Researcher: The target is a DUF736 domain-containing protein from Brucella cytisi: MAIIGSFSTNGNLISGAVRTLTVSMKARLLPIERTSRGAPDFRVMAGMAEVGAAWSSISNDGEHYISVKLDDPSFNAPINAALWPSETEGDYDLVWNRTKRDT

The starting nanobody, numbered sequentially, is: QVQLVQSGGGLVQAGGSLRLSCAASVRGLNVVRFGWYRQAPGKQRELVADIISSGGASYADSGKGRFTISRDNAKNTVYLQMNRLKPEDTAVYYCHALAIGPRIASAWGQGTQVTVSS

Folding the sequences together gives this model.
């Protein structure tokens, strides 16, 4: 796995930064109202650009996390990652897995 | 931890009204989104209405124009006002909450039966 970002809560907002070899952006997860069960819980914004969506999820172990999909015409491919609590309260790591789990 | 306790519901004649309530018990978290869902026998659970902390609300077509979602942030409580009820609105209604703070948490309410007789 690789940590490709660092986020924190500020009131009702989750915000932070994504940093990979080719991506360096500040991002915010904005809660959105949903019209269907499968719709995202959050829109991911970098400035005025919508760069993805996010879903609140529960792991097989019962831990809450946020599944994140980053997708923008400037990316070579969509980035699928997850926000997990870090050691510091209120801080979250954006974790990306290299393996093809469940293929 | 988020715990949700529902109240309201029951049996009502077609054309009647009901108000559902769902109180959230949160510890150090802010509820950023409440949703109302329903599940009729043999059907999948479907979203009915959704409301975010800023007050923005969205409705599924099945209840649009008849249902109103609202929230009381001081009481951490969400409401569903259901007017002009139809027999097809008969279902178990569930509230759901997403909360953010030092951690992220979600939970479902226990469910409330709504039965609309013709």
């Amino acid at each position: 796995m690789a940590i490709i970002g660092s986020f924190s809560t500020n009131g009702n907002l989750i915000s932070g930064a994504v940093r990979t070899l080719t991506v360096s952006m500040k991002a915010r997860l904005l809660p959105i109202e949903r019209t269907s069960r499968g719709a995202p819980d959050f829109r991911v914004m970098a400035g005025m650009a919508e760069v993805g969506a996010a879903w609140s999820s529960i792991s097989n172990d019962g831990e809450h996390y946020i599944s994140v999909k980053l997708d923008d015409p400037s990316f070579n491919a969509p980035i699928n990652a997850a926000l997990w609590p870090s050691e510091t309260e209120g801080d979250y790591d954006l974790v990306w897995n290299r393996t093809k789990r469940d293929t | 931890q988020v715990q949700l306790v529902q109240s309201g519901g029951g049996l009502v004649q077609a054309g009647g009204s009901l108000r559902l309530s769902c109180a959230a018990s949160v510890r150090g978290l802010n509820v950023v989104r409440f949703g109302w869902y329903r599940q009729a026998p043999g059907k999948q659970r479907e979203l009915v209405a959704d409301i975010i902390s800023s007050g923005g609300a969205s409705y599924a077509d099945s209840g649009k124009g008849r249902f109103t979602i609202s929230r009381d942030n001081a009481k951490n409580t969400v409401y569903l006002q259901m007017n002009r009820l139809k027999p097809e609105d008969t279902a178990v209604y569930y509230c759901h909450a997403l909360a953010i703070g030092p951690r992220i948490a979600s939970a479902w309410g226990q469910g409330t039966q709504v039965t609309v007789s013709s």

Modeller: All structures and binding changes here are computed predictions, not laboratory measurements.

Researcher: What happens with N30S, I52T and L98F together?

Modeller: The predicted effect is strongly negative, with no reliable binding pose. Originally, Asn30 in CDR1 grazes target Gly11 and Asn12, Ile52 in CDR2 rests on target Pro31, Ile32 and Glu33, and Leu98 in CDR3 meets target Phe42 and Ser56. Changing two hydrophobic contacts may be costly, but no single substitution can be blamed.

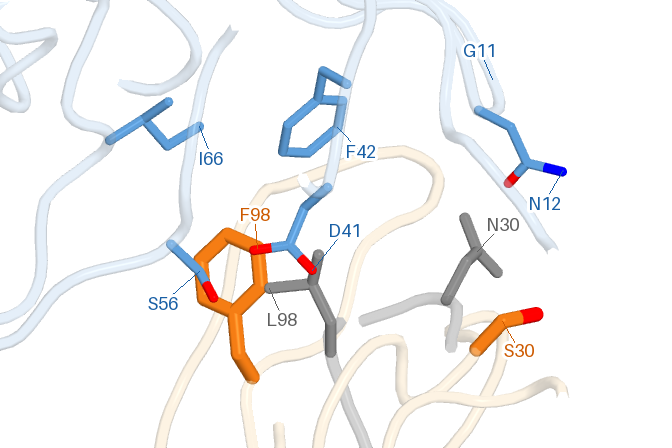
L98F and N30S near target Asn12, Phe42 and Ser56, with old side chains gray, new ones orange and target residues blue. Each close-up shows one of several predicted models, with close polar atoms joined by dashes; the discussion ignores those that don't recur across predictions.

Researcher: And V32T, I52F and L98T?

Modeller: The modelled interface deteriorates sharply, leaving the nanobody's placement uncertain. Val32 in CDR1 normally lies against target Asn12 and Pro31. The threonines bring hydroxyls to nonpolar positions while phenylalanine adds bulk, and any of these could spoil the fit.

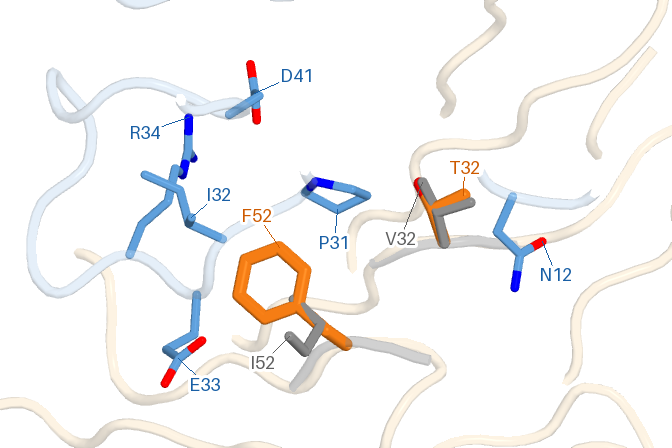
I52F and V32T, laid onto the earlier pose, near target Asn12, Pro31 and Ile32.

Researcher: What does S58A in CDR2 do?

Modeller: This mutant is expected to be a stronger binder and becomes the working design. Alanine touches target Glu33 just as serine does, so the hydroxyl appears unnecessary. Binder Ile104 also gains contact with target His64, though the link is unclear.

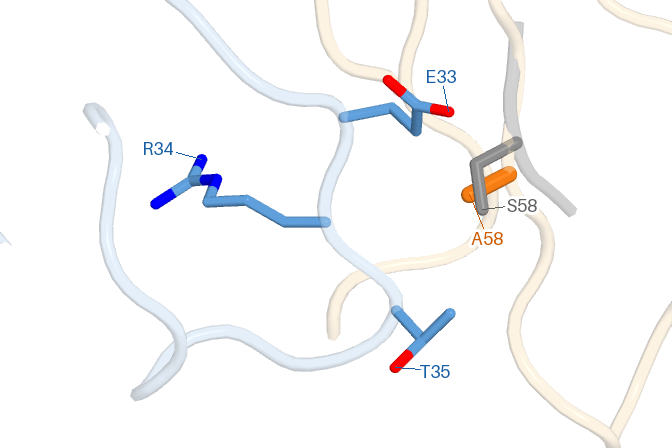
S58A beside target Glu33, Arg34 and Thr35.

Researcher: How about adding D50E, I100D and P102Y?

Modeller: The predicted effect is heavily negative, and no dependable pose emerges. In the working design, Asp50 in CDR2 forms a salt bridge and a hydrogen bond with target Arg34. In CDR3, Ile100 contacts target Thr9, Asn12, Ile14 and Phe42, and Pro102 meets target Glu89 and Gly90. Burying a charge at 100 is a plausible cause, but the substitutions are not separated.

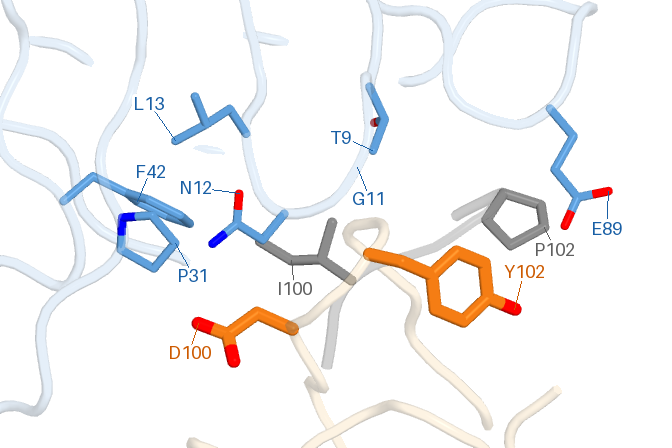
I100D and P102Y near target Thr9, Phe42 and Glu89.

Researcher: What about P102A alone?

Modeller: The predicted effect is neutral, so proline stays. Alanine loses the contact with target Glu89 but keeps the backbone hydrogen bond to target Gly90, while binder Ile100 trades target Phe42 for Leu13. That bond may matter more than the proline ring.

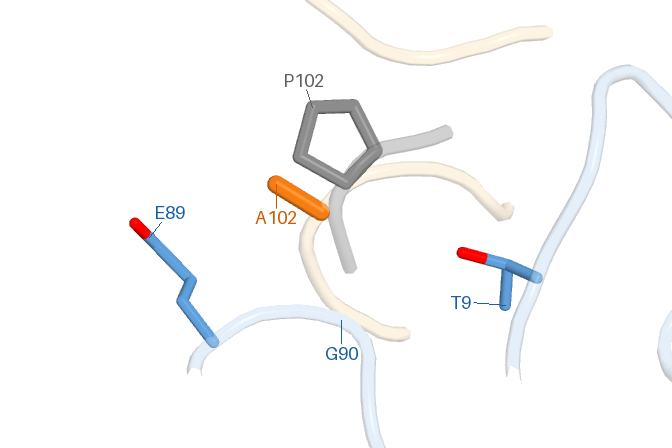
P102A with target Glu89 and Gly90.

Researcher: How does A58D fare?

Modeller: A much weaker binder is expected, with no trustworthy pose. Ala58 sits against target Glu33, so aspartate would probably put two negative charges together. Neutral serine and alanine both avoid that repulsion.

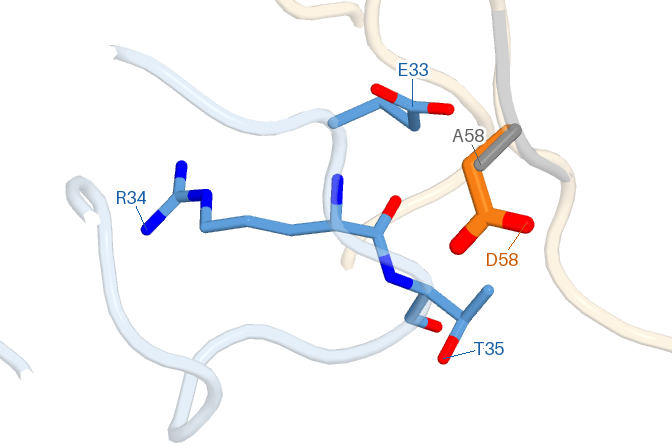
A58D, laid onto the earlier pose, beside target Glu33 and Arg34.

Researcher: And I100R?

Modeller: The modelled interface deteriorates severely, and the complex has no settled arrangement. Isoleucine nestles against target Ile14 and Phe42, a hydrophobic patch that probably cannot accommodate a long, charged side chain. That also fits the mutant containing aspartate here.

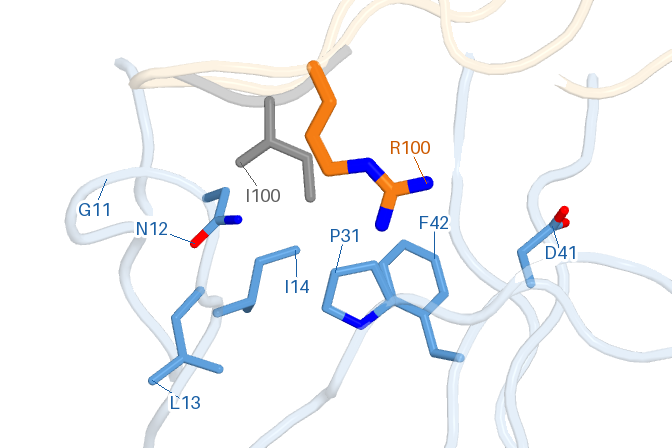
I100R near target Leu13, Ile14 and Phe42.

Researcher: What comes of N30T, G101A and I104V?

Modeller: The modelled interface improves, and all three enter the working design. Thr30 sits more firmly on target Asn12 than asparagine does. In CDR3, Ala101 rests against target Thr9, where glycine makes a backbone hydrogen bond. Val104 gives up target Ile14 and gains Tyr65 and Pro85, keeping His64, Ile66 and the backbone hydrogen bond to Tyr92. Binder Val32 also reaches target Phe42. The fit seems snugger, though the credit belongs to the group.

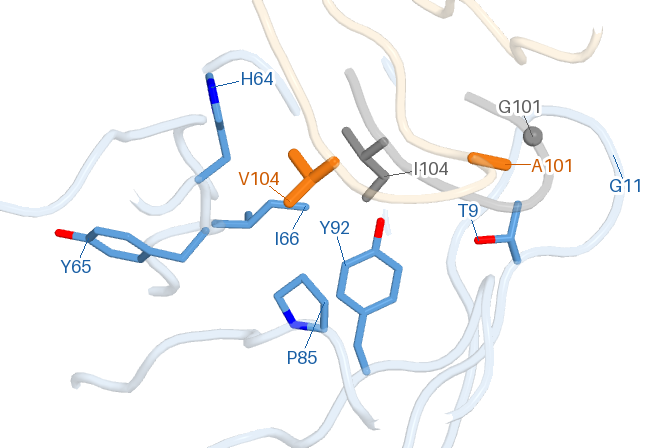
I104V and G101A with target Thr9, Tyr65, Ile66, Pro85 and Tyr92.

Researcher: What if it takes T30L, S53Y and A105V?

Modeller: That mutant is expected to bind far more weakly. Thr30 and CDR2's Ser53 both press on target Asn12, whereas their larger replacements only brush it. Val105 in CDR3 keeps alanine's contact with target His64, but binder Val32 loses target Pro31 and Phe42. Extra bulk may push the surfaces apart.

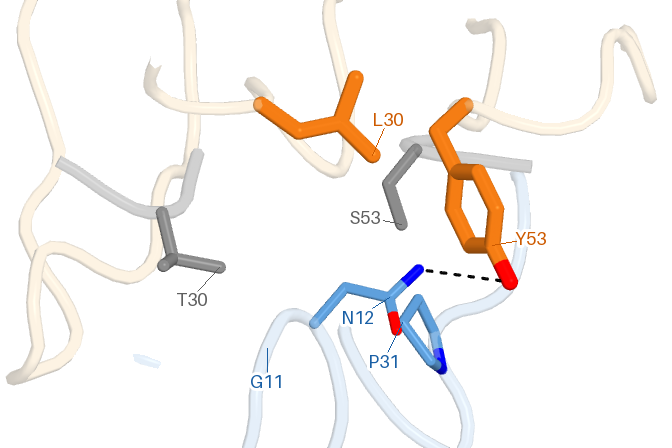
S53Y and T30L around target Gly11, Asn12 and Pro31.

Researcher: And V31I in CDR1?

Modeller: The predicted effect is positive, so Ile31 joins the working design. Neither valine nor isoleucine consistently touches the target, and the contacts do not explain the gain. An influence on the loop's shape is possible.

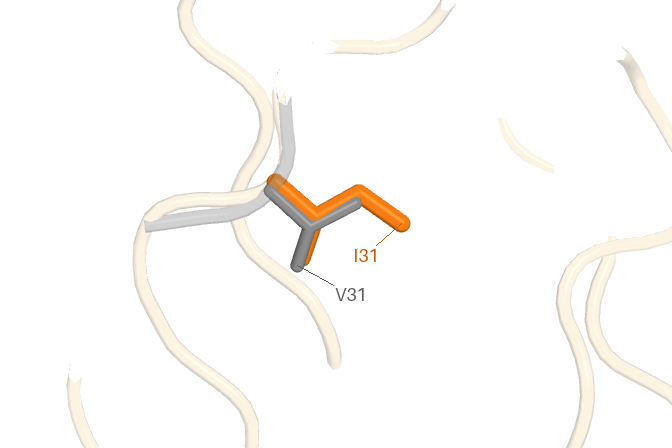
V31I, with no target residue close enough to be drawn.

Researcher: What does A101S do?

Modeller: The modelled interface deteriorates greatly. Serine contacts target Gly11 instead of Thr9, binder Val32 loses target Pro31 and Phe42, and binder Val104 loses target Pro85. One added hydroxyl seems enough to shift how the loops sit.

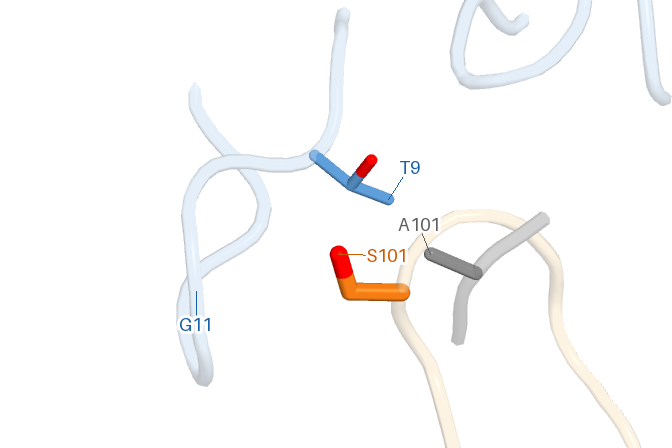
A101S with target Thr9 and Gly11.

Researcher: How about I52L, A57K and V104W?

Modeller: The predicted effect is very negative, with no credible pose. In the working design, Ile52 lies on target Pro31 and Ile32, Ala57 in CDR2 skims target Glu33, and Val104 is surrounded by residues including target Ile66 and Tyr92. Tryptophan may be too large for a site that accepts valine or isoleucine, although the other substitutions could contribute.

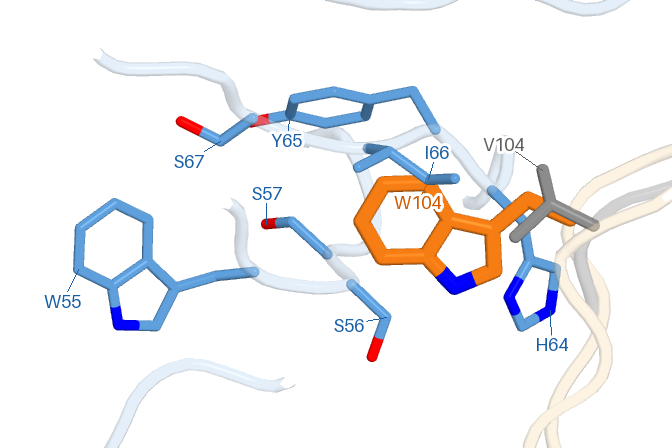
V104W, laid onto the earlier pose, near target His64, Tyr65 and Ile66.

Researcher: And S106L in CDR3?

Modeller: It is expected to be a far weaker binder. Leucine keeps serine's backbone hydrogen bond to target His64 and adds contacts with target Ser56, Ser57 and Ile58. However, binder Val32, Ser53 and Ile100 lose target Phe42, Asn12 and Thr9, respectively. The local gain may come at the cost of tilting the nanobody.

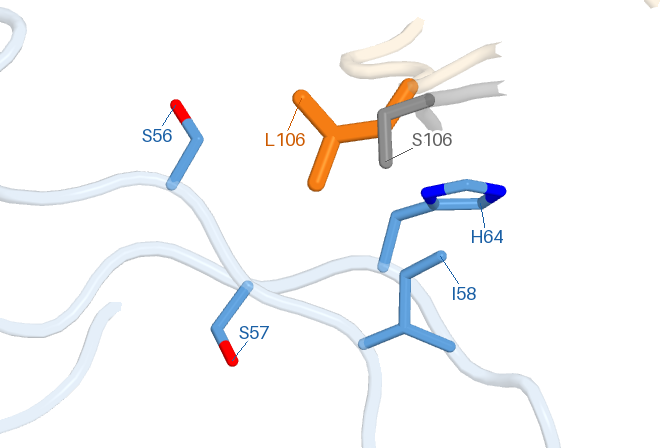
S106L with target Ser56, Ser57, Ile58 and His64.

Researcher: What happens with V32F?

Modeller: The modelled interface deteriorates drastically, and the pose becomes unreliable. Valine fits among target Asn12, Pro31 and Phe42. Phenylalanine is also hydrophobic, but its ring probably needs more room than they leave.

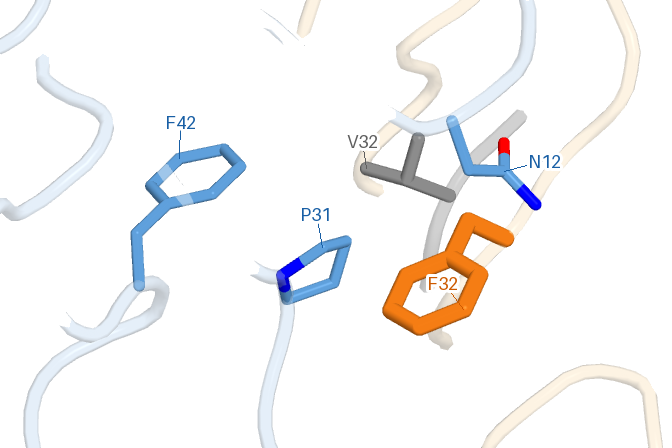
V32F near target Asn12, Pro31 and Phe42.

Researcher: And A105G?

Modeller: The modelled interface is essentially unchanged, and alanine is retained. Without the methyl group, contact with target His64 becomes marginal, which suggests that this contact contributes little.

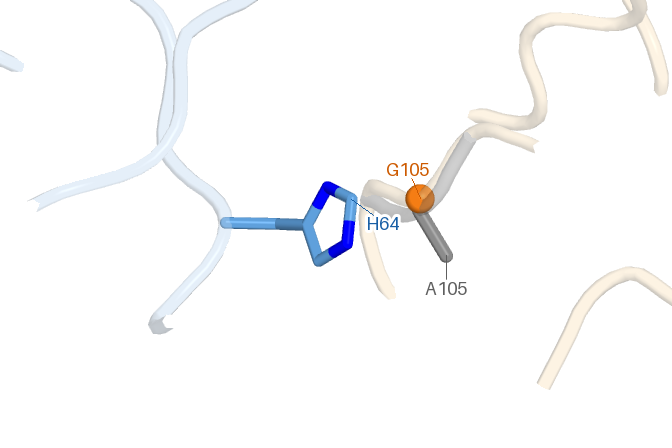
A105G beside target His64.

Researcher: What about R103Y in CDR3?

Modeller: Its predicted effect is strongly negative. Arginine lies against target Pro85, while tyrosine meets target Glu89 instead. Binder Thr30 and Ser53 both lose target Asn12, and binder Val32 loses target Phe42. A positive charge may suit this acidic target loop, though no salt bridge from Arg103 is predicted.

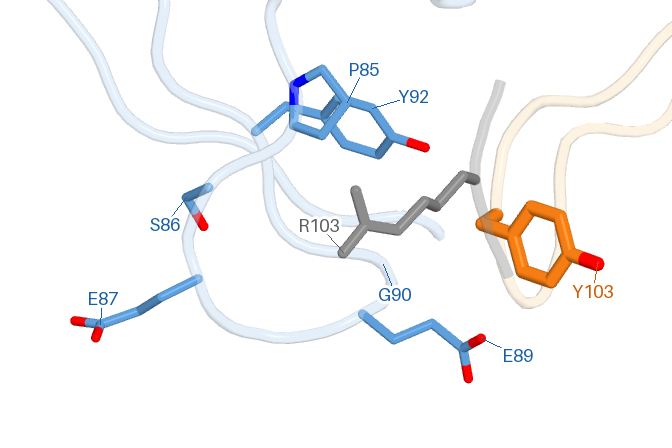
R103Y near target Pro85, Glu87 and Glu89.

Researcher: How does A101D turn out?

Modeller: The mutant is expected to bind much more weakly, and its placement is uncertain. Alanine's methyl group rests on target Thr9, where aspartate would add size and charge. Together with serine's result, this suggests room for only glycine or alanine.

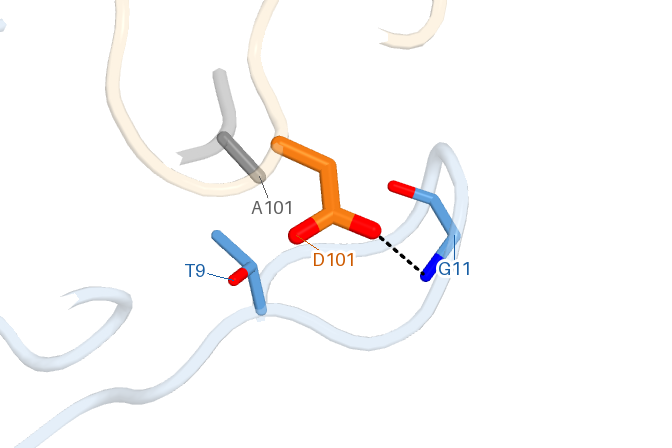
A101D with target Thr9 and Gly11.

Researcher: And L98F on its own?

Modeller: The modelled interface deteriorates substantially. Phenylalanine keeps leucine's contacts with target Phe42 and Ser56 but loses Asp41. Binder Thr30 and Val32 lose target Asn12 and Phe42, respectively, and binder Arg33 loses its hydrogen bond to the backbone of target Ile32. The ring may wedge CDR1 away, and it could have contributed to the first mutant's result.

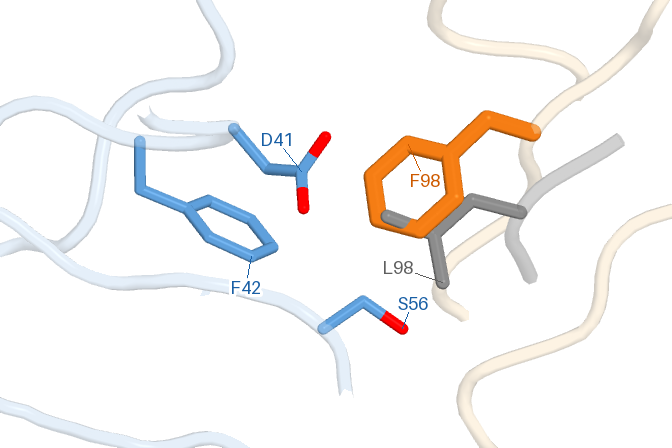
L98F with target Asp41, Phe42 and Ser56.

Researcher: Which design is best overall?

Modeller: The one carrying N30T, V31I, S58A, G101A and I104V. Its interface is confidently modelled, and it is expected to be a much stronger binder than the starting nanobody.

Its sequence is: QVQLVQSGGGLVQAGGSLRLSCAASVRGLTIVRFGWYRQAPGKQRELVADIISSGGAAYADSGKGRFTISRDNAKNTVYLQMNRLKPEDTAVYYCHALAIAPRVASAWGQGTQVTVSS

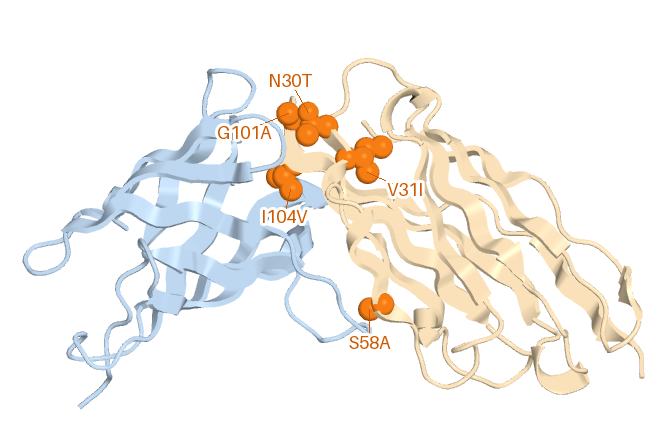
The final complex, with the target pale blue, the binder pale orange and side chains that differ from the start as orange spheres.

Researcher: What does this target want from a binder?

Modeller: The predictions favor closely fitting aliphatic side chains: binder Val32, Leu98 and Ile100 around target Phe42, Ile52 on target Pro31 and Ile32, and Val104 by target Ile66 and Tyr92. They favor small residues at binder positions 30, 53, 58, 101 and 106, with isoleucine at 31 and arginine at 103. The evidence for 30, 52, 53 and 104 comes only from combined substitutions.

The modelled polar anchors are salt bridges from binder Arg33 to target Asp41 and from binder Asp50 to target Arg34, plus CDR3 backbone hydrogen bonds to target His64, Gly90 and Tyr92. Framework Tyr37, Leu47 and Trp108 cover the target loop from Arg34 to Arg37. Binder positions 102 and 105 tolerate trimming.

The predictions argue against aromatic rings at binder positions 32, 98 and 103, charge at 100, polar side chains at 101, an acid facing target Glu33, and bulk that gains local contacts while loosening those around target Asn12 and Phe42.